# Fitting a minibinder to a bacterial sulfur carrier

How does a helix grip a surface that is part oily and part polar? This site on the bacterial molybdopterin synthase sulfur carrier subunit combines hydrophobic strands with nearby charges and loops rich in hydrogen-bonding groups. A binder has to cover the greasy patches while leaving the polar atoms either wet or paired.

Target sequence: MIKVLFFAQTRELVGVDSLEVEATFTTAEQLRQHLAERSDKWALALQAGKLLVAINQTISPLSAEIKDGDEVAFFPPVTGG

The starting design is a helical minibinder of 74 residues: SAVRRAAWALLGGMIDKALEVYAENGYLPSALIEFGENLDGEMEEYIKKEHLKLSDEEIEKIKKNVLLFIKLML

Here is the predicted structure of the unmutated complex.
């Protein structure tokens, strides 16, 4: 299982602090795409572009590999910049 | 597990604060730069406030990642 965490406006949009998914994804981007398909609200919260990810508390590119037992957090993009 | 929760709390807390400061100051790059310059104090205060138990090594790792986050937002 992979534990997924949500912070800041991302947490507010999806309405949960965390969830667990089966470790069937090879990259954080694939995981992002899967979760974004849950609803329009999830798609909004997890829009690609400036979304940032941390894997096991290390800021990483969305192309980074993920594996069983990893903890993956998504952070919202900056909208004003 | 307790260490992992504390690490996420510190990382998430500093990112939440950085984004709050950025928005409160009209998304000016200088606001984020200043937050990064004061990060040691911000982290120390948050650790005390939330009673987080982290080693110096873990704190340094989180600091590096918060600074990287700020750099990527600029």
């Amino acid at each position: 299982m992979i534990k997924v965490l949500f912070f800041a406006q991302t947490r507010e949009l999806v309405g949960v602090d965390s969830l667990e998914v089966e470790a069937t994804f090879t990259t954080a981007e694939q995981l992002r795409q899967h979760l974004a398909e849950r609803s329009d609200k999830w798609a909004l919260a997890l829009q690609a572009g400036k979304l940032l990810v941390a894997i096991n508390q290390t800021i990483s590119p969305l192309s980074a590999e993920i594996k069983d037992g990893d903890e993956v957090a998504f952070f919202p993009p900056v909208t004003g910049g | 597990s307790a260490v992992r929760r504390a690490a996420w709390a510190l990382l998430g807390g500093m990112i939440d604060k950085a984004l709050e400061v950025y928005a409160e100051n009209g998304y000016l790059p200088s606001a984020l730069i200043e937050f990064g310059e004061n990060l040691d104090g911000e982290m120390e205060e948050y650790i005390k406030k939330e009673h987080l138990k982290l080693s110096d090594e873990e704190i340094e790792k989180i600091k590096k990642n918060v600074l990287l986050f700020i750099k990527l937002m600029l």

Every structure and outcome here is a computed prediction, not a laboratory measurement. Each round mutates the current lead, meaning the best design so far, and a variant takes over only if it ranks higher. Target residues are always marked as such; all others belong to the binder.

## Helix 1 and the target's strands

Round 1. W8, in helix 1, touches target L5, F7, A54, N56, Q57 and A73, and both contacts and hydrogen-bonds to target E71. What happens to binding if we go with W8V?

Prediction: It gets much weaker. The variant cannot be placed reliably on the target. Valine is hydrophobic too, but it is probably too small to cover this patch, and it lacks the ring NH that lets tryptophan donate a hydrogen bond.

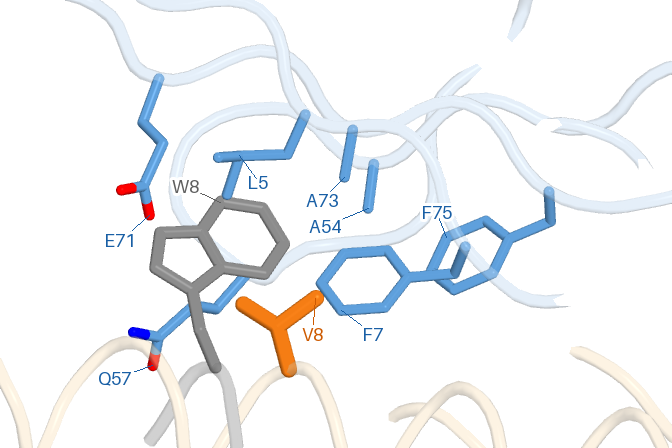
W8V near target L5, F7, E71 and A73, with the old side chain in gray, the new one in orange and target residues in blue. Only one of the repeated predictions is pictured each time, with dashes for its possible hydrogen bonds; a bond that most other predictions lack is treated as absent in the text.

Round 2. Next door, A7 rests against target Q57. Rank A7M against the current lead: which binds more strongly?

Prediction: The variant appears stronger, and it becomes the current lead. M7 still meets target Q57, and its longer, flexible side chain may cover more of that glutamine.

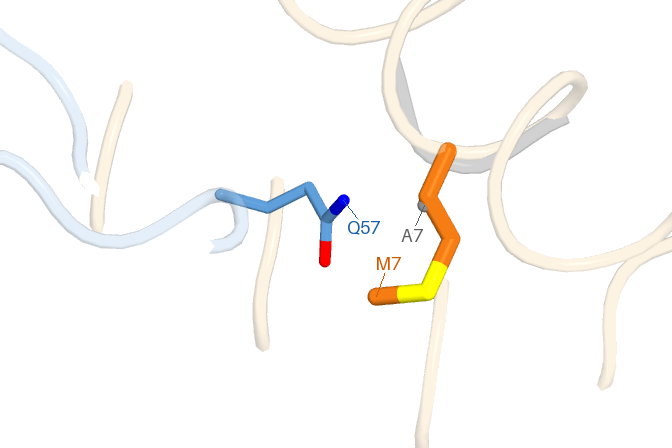
A7M beside target Q57.

Round 3. With M7 in place, W8 still spans the strand patch and hydrogen-bonds to target E71. If W8V were made in this background, would the binder lose grip?

Prediction: Yes, its grip would loosen greatly. Again no dependable binding arrangement emerges, suggesting that methionine cannot make up for the missing ring.

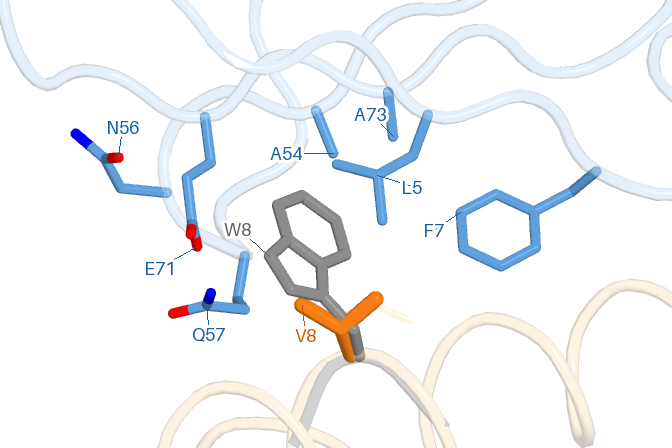
W8V laid onto the earlier design's pose, near target L5, F7, A54 and E71.

Round 4. R4 touches target E71, while D16 hydrogen-bonds to the backbone of target A8 and forms a salt bridge with target R11. In helix 3, F69 meets target L52. How does binding shift, if at all, with R4F, D16L and F69I together?

Prediction: It shifts sharply downward, leaving the binder's position uncertain. Replacing charged residues that face opposite charges is plausibly costly, as is shrinking F69, but the effects cannot be separated.

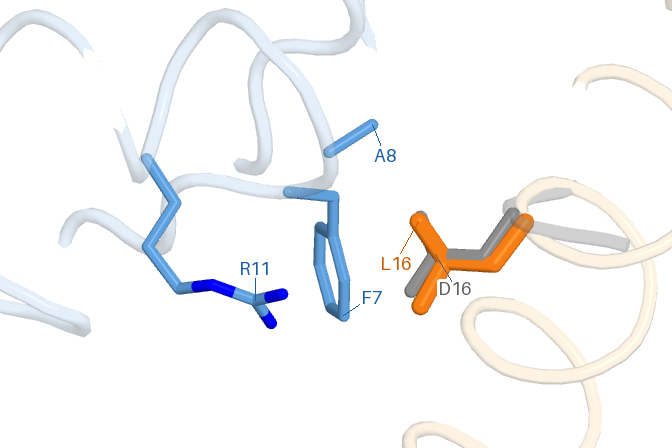
D16L near target F7, A8 and R11.

Round 5. L11, about a helical turn from W8, lies against target Q57 and F75. Which tag fits L11A: better, worse or tie?

Prediction: Worse, by a wide margin. No clear docking arrangement remains. Alanine suits a helix well, so the likelier problem is a gap where leucine filled the interface.

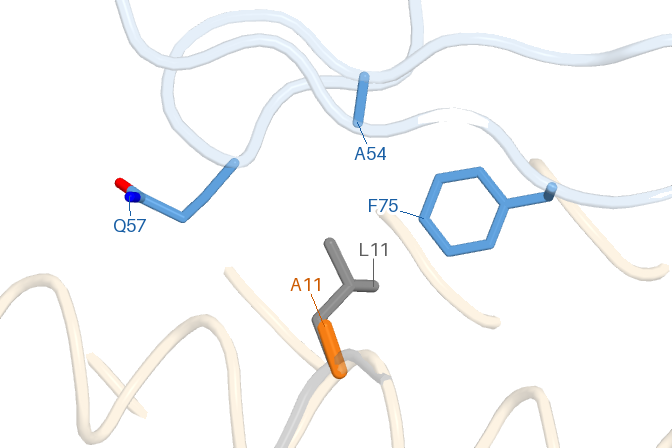
L11A laid onto the earlier design's pose, near target A54, Q57 and F75.

Round 6. R4 lies against target E71 near the start of helix 1. What happens to binding with R4Y alone?

Prediction: It gets much weaker, and the complex has no trustworthy geometry. A flexible, positive side chain probably suits the acidic neighbor better than an aromatic ring does, which would also fit the variant containing R4F.

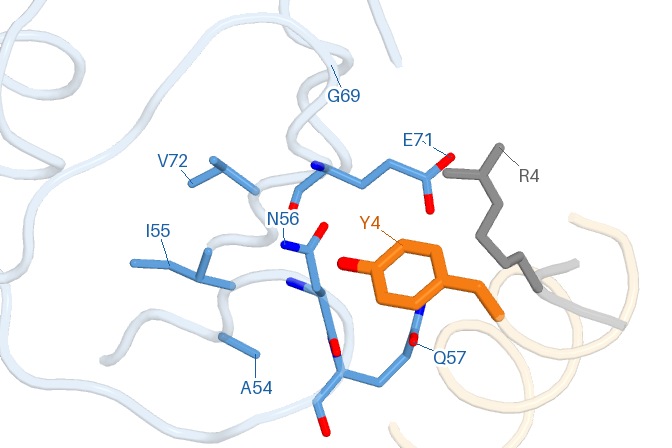
R4Y laid onto the earlier design's pose, near target N56, G69 and E71.

## Helix 3 and the target's loops

Round 7. F69 contacts target L52, a strand residue. Rank F69W against the current lead: which binds more strongly?

Prediction: The current lead, by far. The binder shifts position, with W69 touching target A54, Q57, I59 and F75 and hydrogen-bonding to the backbone of target Q57. L28 reaches target V78 and T79, but K61 loses target N56 and Q57, and N65 loses target T58. The larger ring seems to gain its contacts at the expense of a better overall fit.

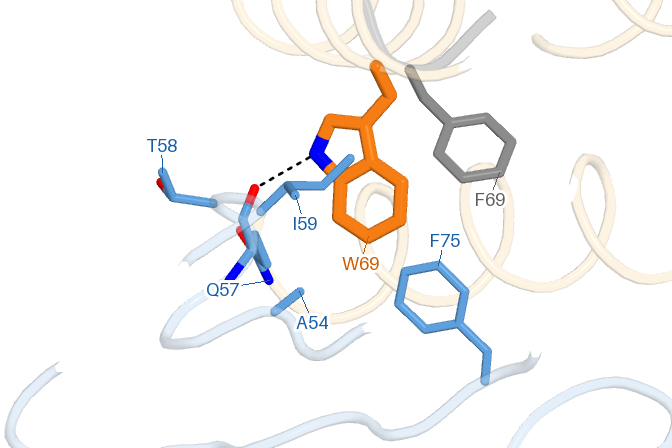
F69W with the old binder laid onto the new pose, near target A54, Q57, I59 and F75.

Round 8. L19 touches target V78, and I62 touches target Q57. N65 hydrogen-bonds to the backbone of target Q57 and I59 and lies against target T58 and I59. Would a variant with L19K, I62H and N65E lose grip?

Prediction: Yes, a great deal. K19 and H62 keep the same partners, but E65 drops the bond to target Q57. D16 loses target A8 and R11, K61 moves its backbone bond from target N56 to Q57, and M73 gains target L52. Unlike asparagine, a charged glutamate side chain cannot donate a hydrogen bond, which may contribute, although no mutation is isolated here.

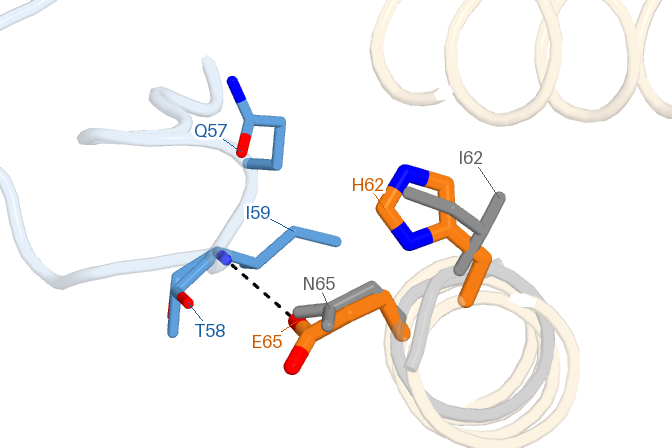
N65E and I62H near target Q57, T58 and I59.

## Around the target's tail

Round 9. M73, at the end of helix 3, touches target V78 in the C-terminal tail. How does binding shift, if at all, with M73N?

Prediction: It shifts upward, and N73 joins M7 in the current lead. Asparagine contacts target P77 and V78 and hydrogen-bonds to the backbone of the latter. That bond probably helps, since even a hydrophobic stretch of loop offers polar backbone atoms.

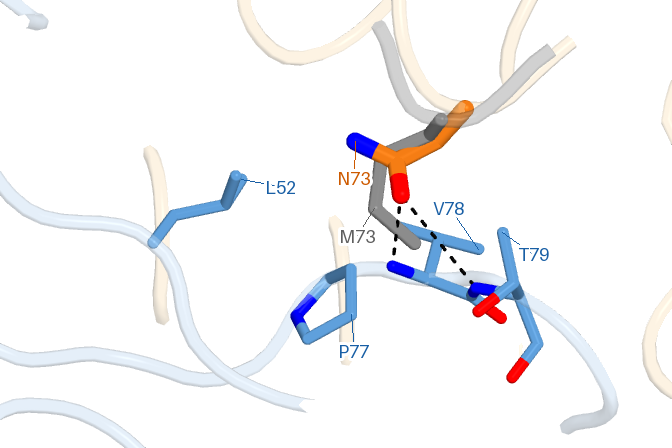
M73N near target P77, V78 and T79.

Round 10. L19 meets target V78 from helix 1. Is L19T better, worse or a tie?

Prediction: A tie, so the current lead keeps leucine. T19 only grazes target V78, while Y22 picks up target T79. Either leucine's bulk adds little here or the new contact offsets its loss.

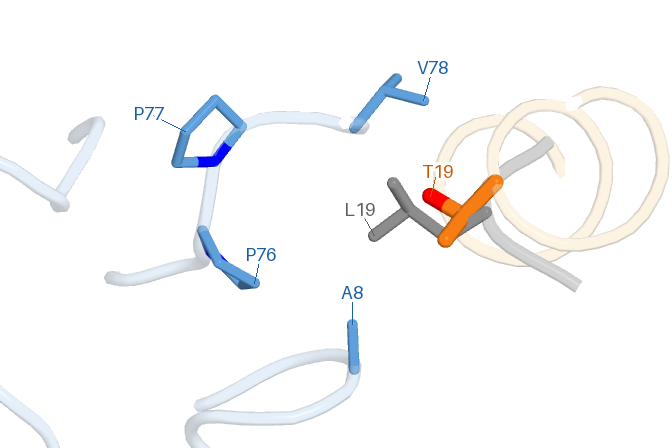
L19T near target A8, P76 and V78.

## The charged edges

Round 11. D16 pairs with target A8 and R11, and L19 touches target V78. K61 hydrogen-bonds to the backbone of target N56 and leans on target Q57. What happens to binding with D16I, L19G and K61R?

Prediction: It gets weaker. I16 touches target A8 without the hydrogen bond or salt bridge, and G19 scarcely reaches target V78. R61 keeps the bond to target N56 and adds one to target T58. L11 gains target F75, while I62 loses target Q57. The lost charge pair and a flexible glycine within a helix are both plausible causes.

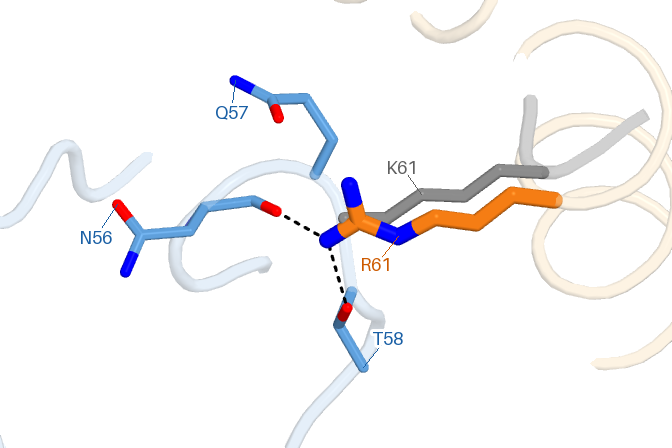
K61R near target N56, Q57 and T58.

Round 12. D16 and K61 start with those same partners, and L68 rests on target I59. Rank a variant with D16S, K61E and L68M against the current lead: which binds more strongly?

Prediction: The current lead, by a large margin. M68 keeps target I59, but S16 merely brushes target A8, as E61 does target T58. L11 gains target F75, F69 loses it, and I62 loses target Q57. Giving up polar links on both helices may explain the drop, though each mutation's share is unknown.

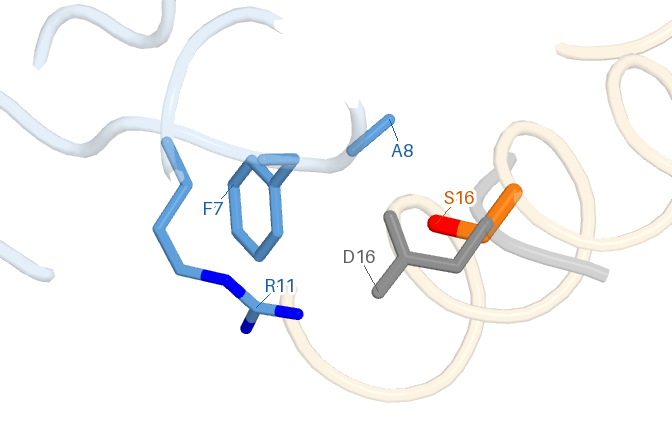
D16S near target F7, A8 and R11.

## Packing along helices 1 and 3

Round 13. I15 touches target F75, Y22 touches target V78, and N73 holds target P77 and V78, including the backbone bond. Would a variant with I15W, Y22V and N73G lose grip?

Prediction: Yes, severely, with no reliable placement on the target. Tryptophan may crowd target F75, and glycine has no side chain to bond to the tail, but the combination singles out no cause.

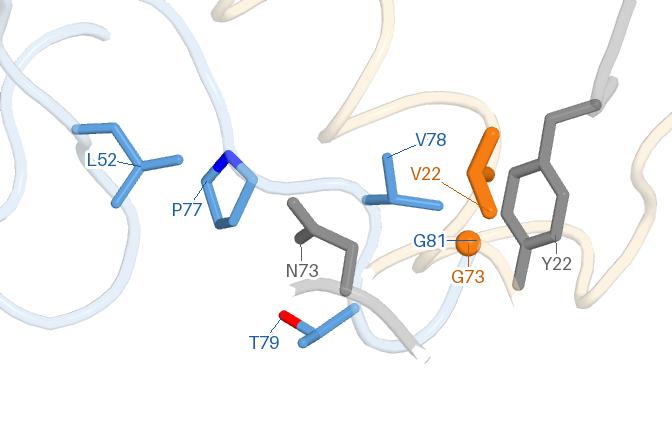
N73G and Y22V laid onto the earlier design's pose, near target P77, V78 and T79.

Round 14. In the current lead, L11 contacts target Q57 from the middle of helix 1. How does binding shift, if at all, with L11P?

Prediction: It shifts steeply downward, and the bound arrangement becomes uncertain. Proline lacks the backbone NH that a helix needs and may distort the segment carrying W8. Since alanine also fares badly, losing leucine's bulk probably matters too.

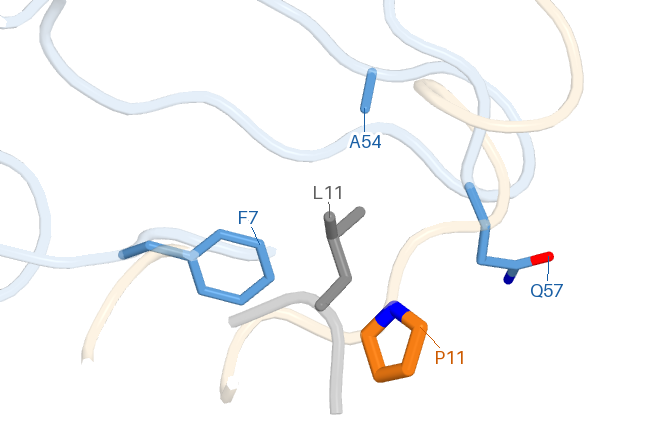
L11P laid onto the earlier design's pose, near target F7, A54 and Q57.

Round 15. L72, in helix 3, makes only glancing contact with target I59. Which tag fits L72V: better, worse or tie?

Prediction: Worse. V72 has no lasting contact with the target, while Y22 gains target T79. These small changes do not clearly explain the result; valine's lower preference for helices might contribute.

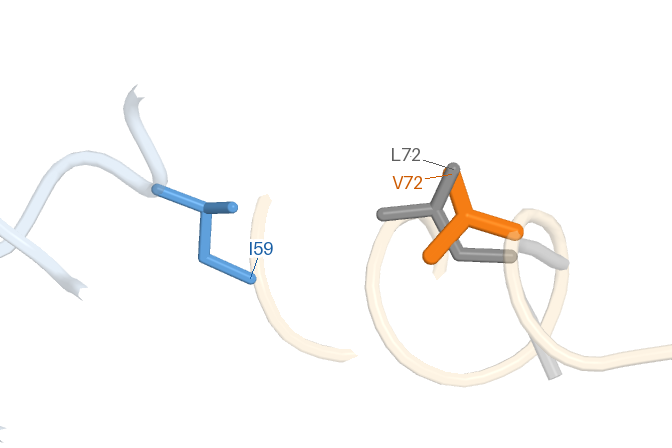
L72V near target I59.

Round 16. M7 lies against target Q57. What happens to binding if we go with M7N?

Prediction: It gets weaker. N7 still touches target Q57, so the contact alone does not explain the difference. With methionine ranking above both alanine and asparagine, a long nonpolar side chain seems to suit this spot.

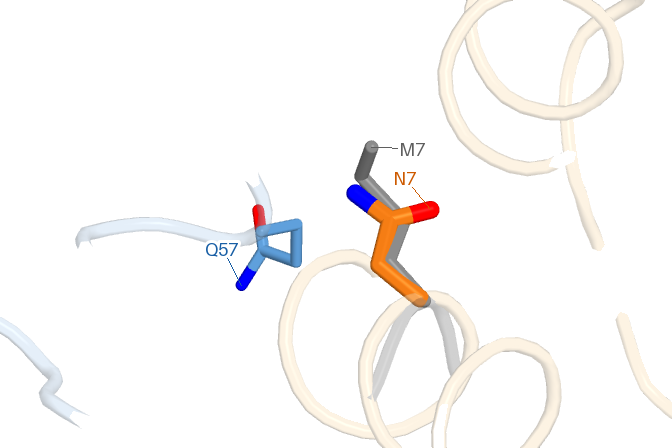
M7N beside target Q57.

Round 17. L19 and Y22 both touch target V78, while E58, in helix 3, has no regular target partner. Rank a variant with L19T, Y22S and E58Q against the current lead: which binds more strongly?

Prediction: The variant appears much stronger, and all three mutations enter the current lead. T19 and S22 both meet target V78, Q58 still has no regular partner, and Y27, in a binder loop, gains target T79. L19T alone is a tie, so the gain presumably involves Y22S, E58Q or the combination. Less bulk may let the tail settle better, but the contacts do not account for so large a change.

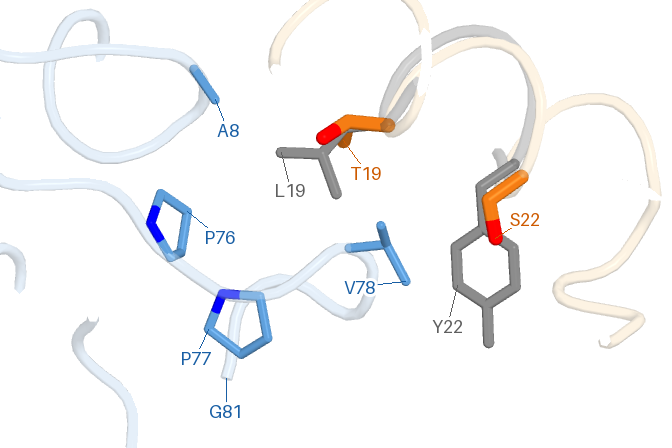
L19T and Y22S near target P76, P77 and V78.

Round 18. L68 sits against target I59. If L68F were made, would the binder lose grip?

Prediction: No, its grip stays about the same, and the current lead keeps leucine. F68 still meets target I59, while Y27 gains target V78 as T19 and S22 lose it. The position seems to accept a larger hydrophobic group without rewarding it.

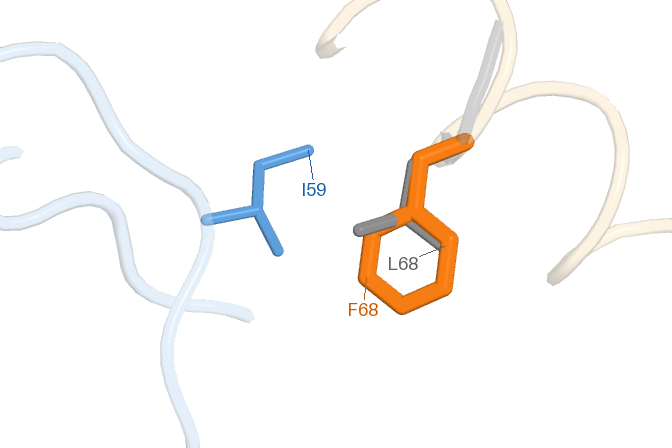
L68F beside target I59.

## The whole interface

The best design overall carries A7M, L19T, Y22S, E58Q and M73N. It is predicted to bind far more strongly than the starting design, and its interface is modelled with confidence.

Final sequence: SAVRRAMWALLGGMIDKATEVSAENGYLPSALIEFGENLDGEMEEYIKKEHLKLSDEQIEKIKKNVLLFIKLNL

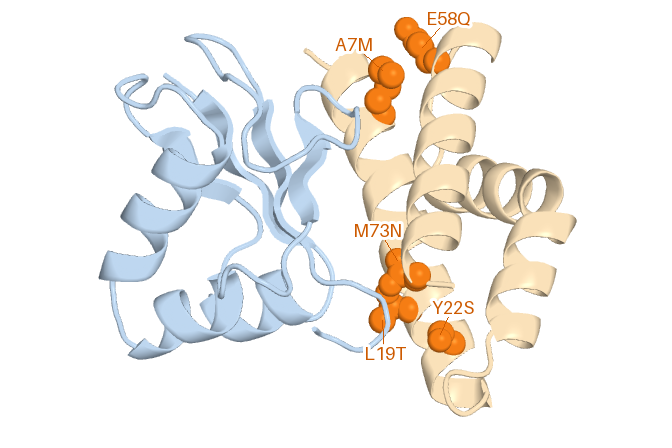
The final complex, with the target in pale blue, the binder in pale orange and side chains that differ from the start as orange spheres.

On helix 1, the predictions favor a large aromatic anchor, W8, that covers the target's hydrophobic strands and hydrogen-bonds to target E71. Around it they favor positive R4 beside that glutamate, and the substantial nonpolar side chains of M7 and L11 against target Q57. On helix 3, they prefer phenylalanine to tryptophan at position 69, leucine to valine at 72, and an asparagine at 73 that bonds to the backbone of target V78.

The modelled interface also uses I15 against target F75, acidic D16 against target R11, and K61 and N65 as hydrogen-bond partners for the target backbone from N56 to I59. These look worth keeping, though they change only in combinations. Small polar residues at 19 and 22 are favored as a set with Q58, and position 68 accepts either leucine or phenylalanine.

The predictions argue against shrinking W8 or L11, putting proline in the middle of helix 1, placing an aromatic ring at position 4, or removing several polar links at once. They favor side chains sized to the hydrophobic surface, surrounded by partners for the target's charges and exposed loop backbone.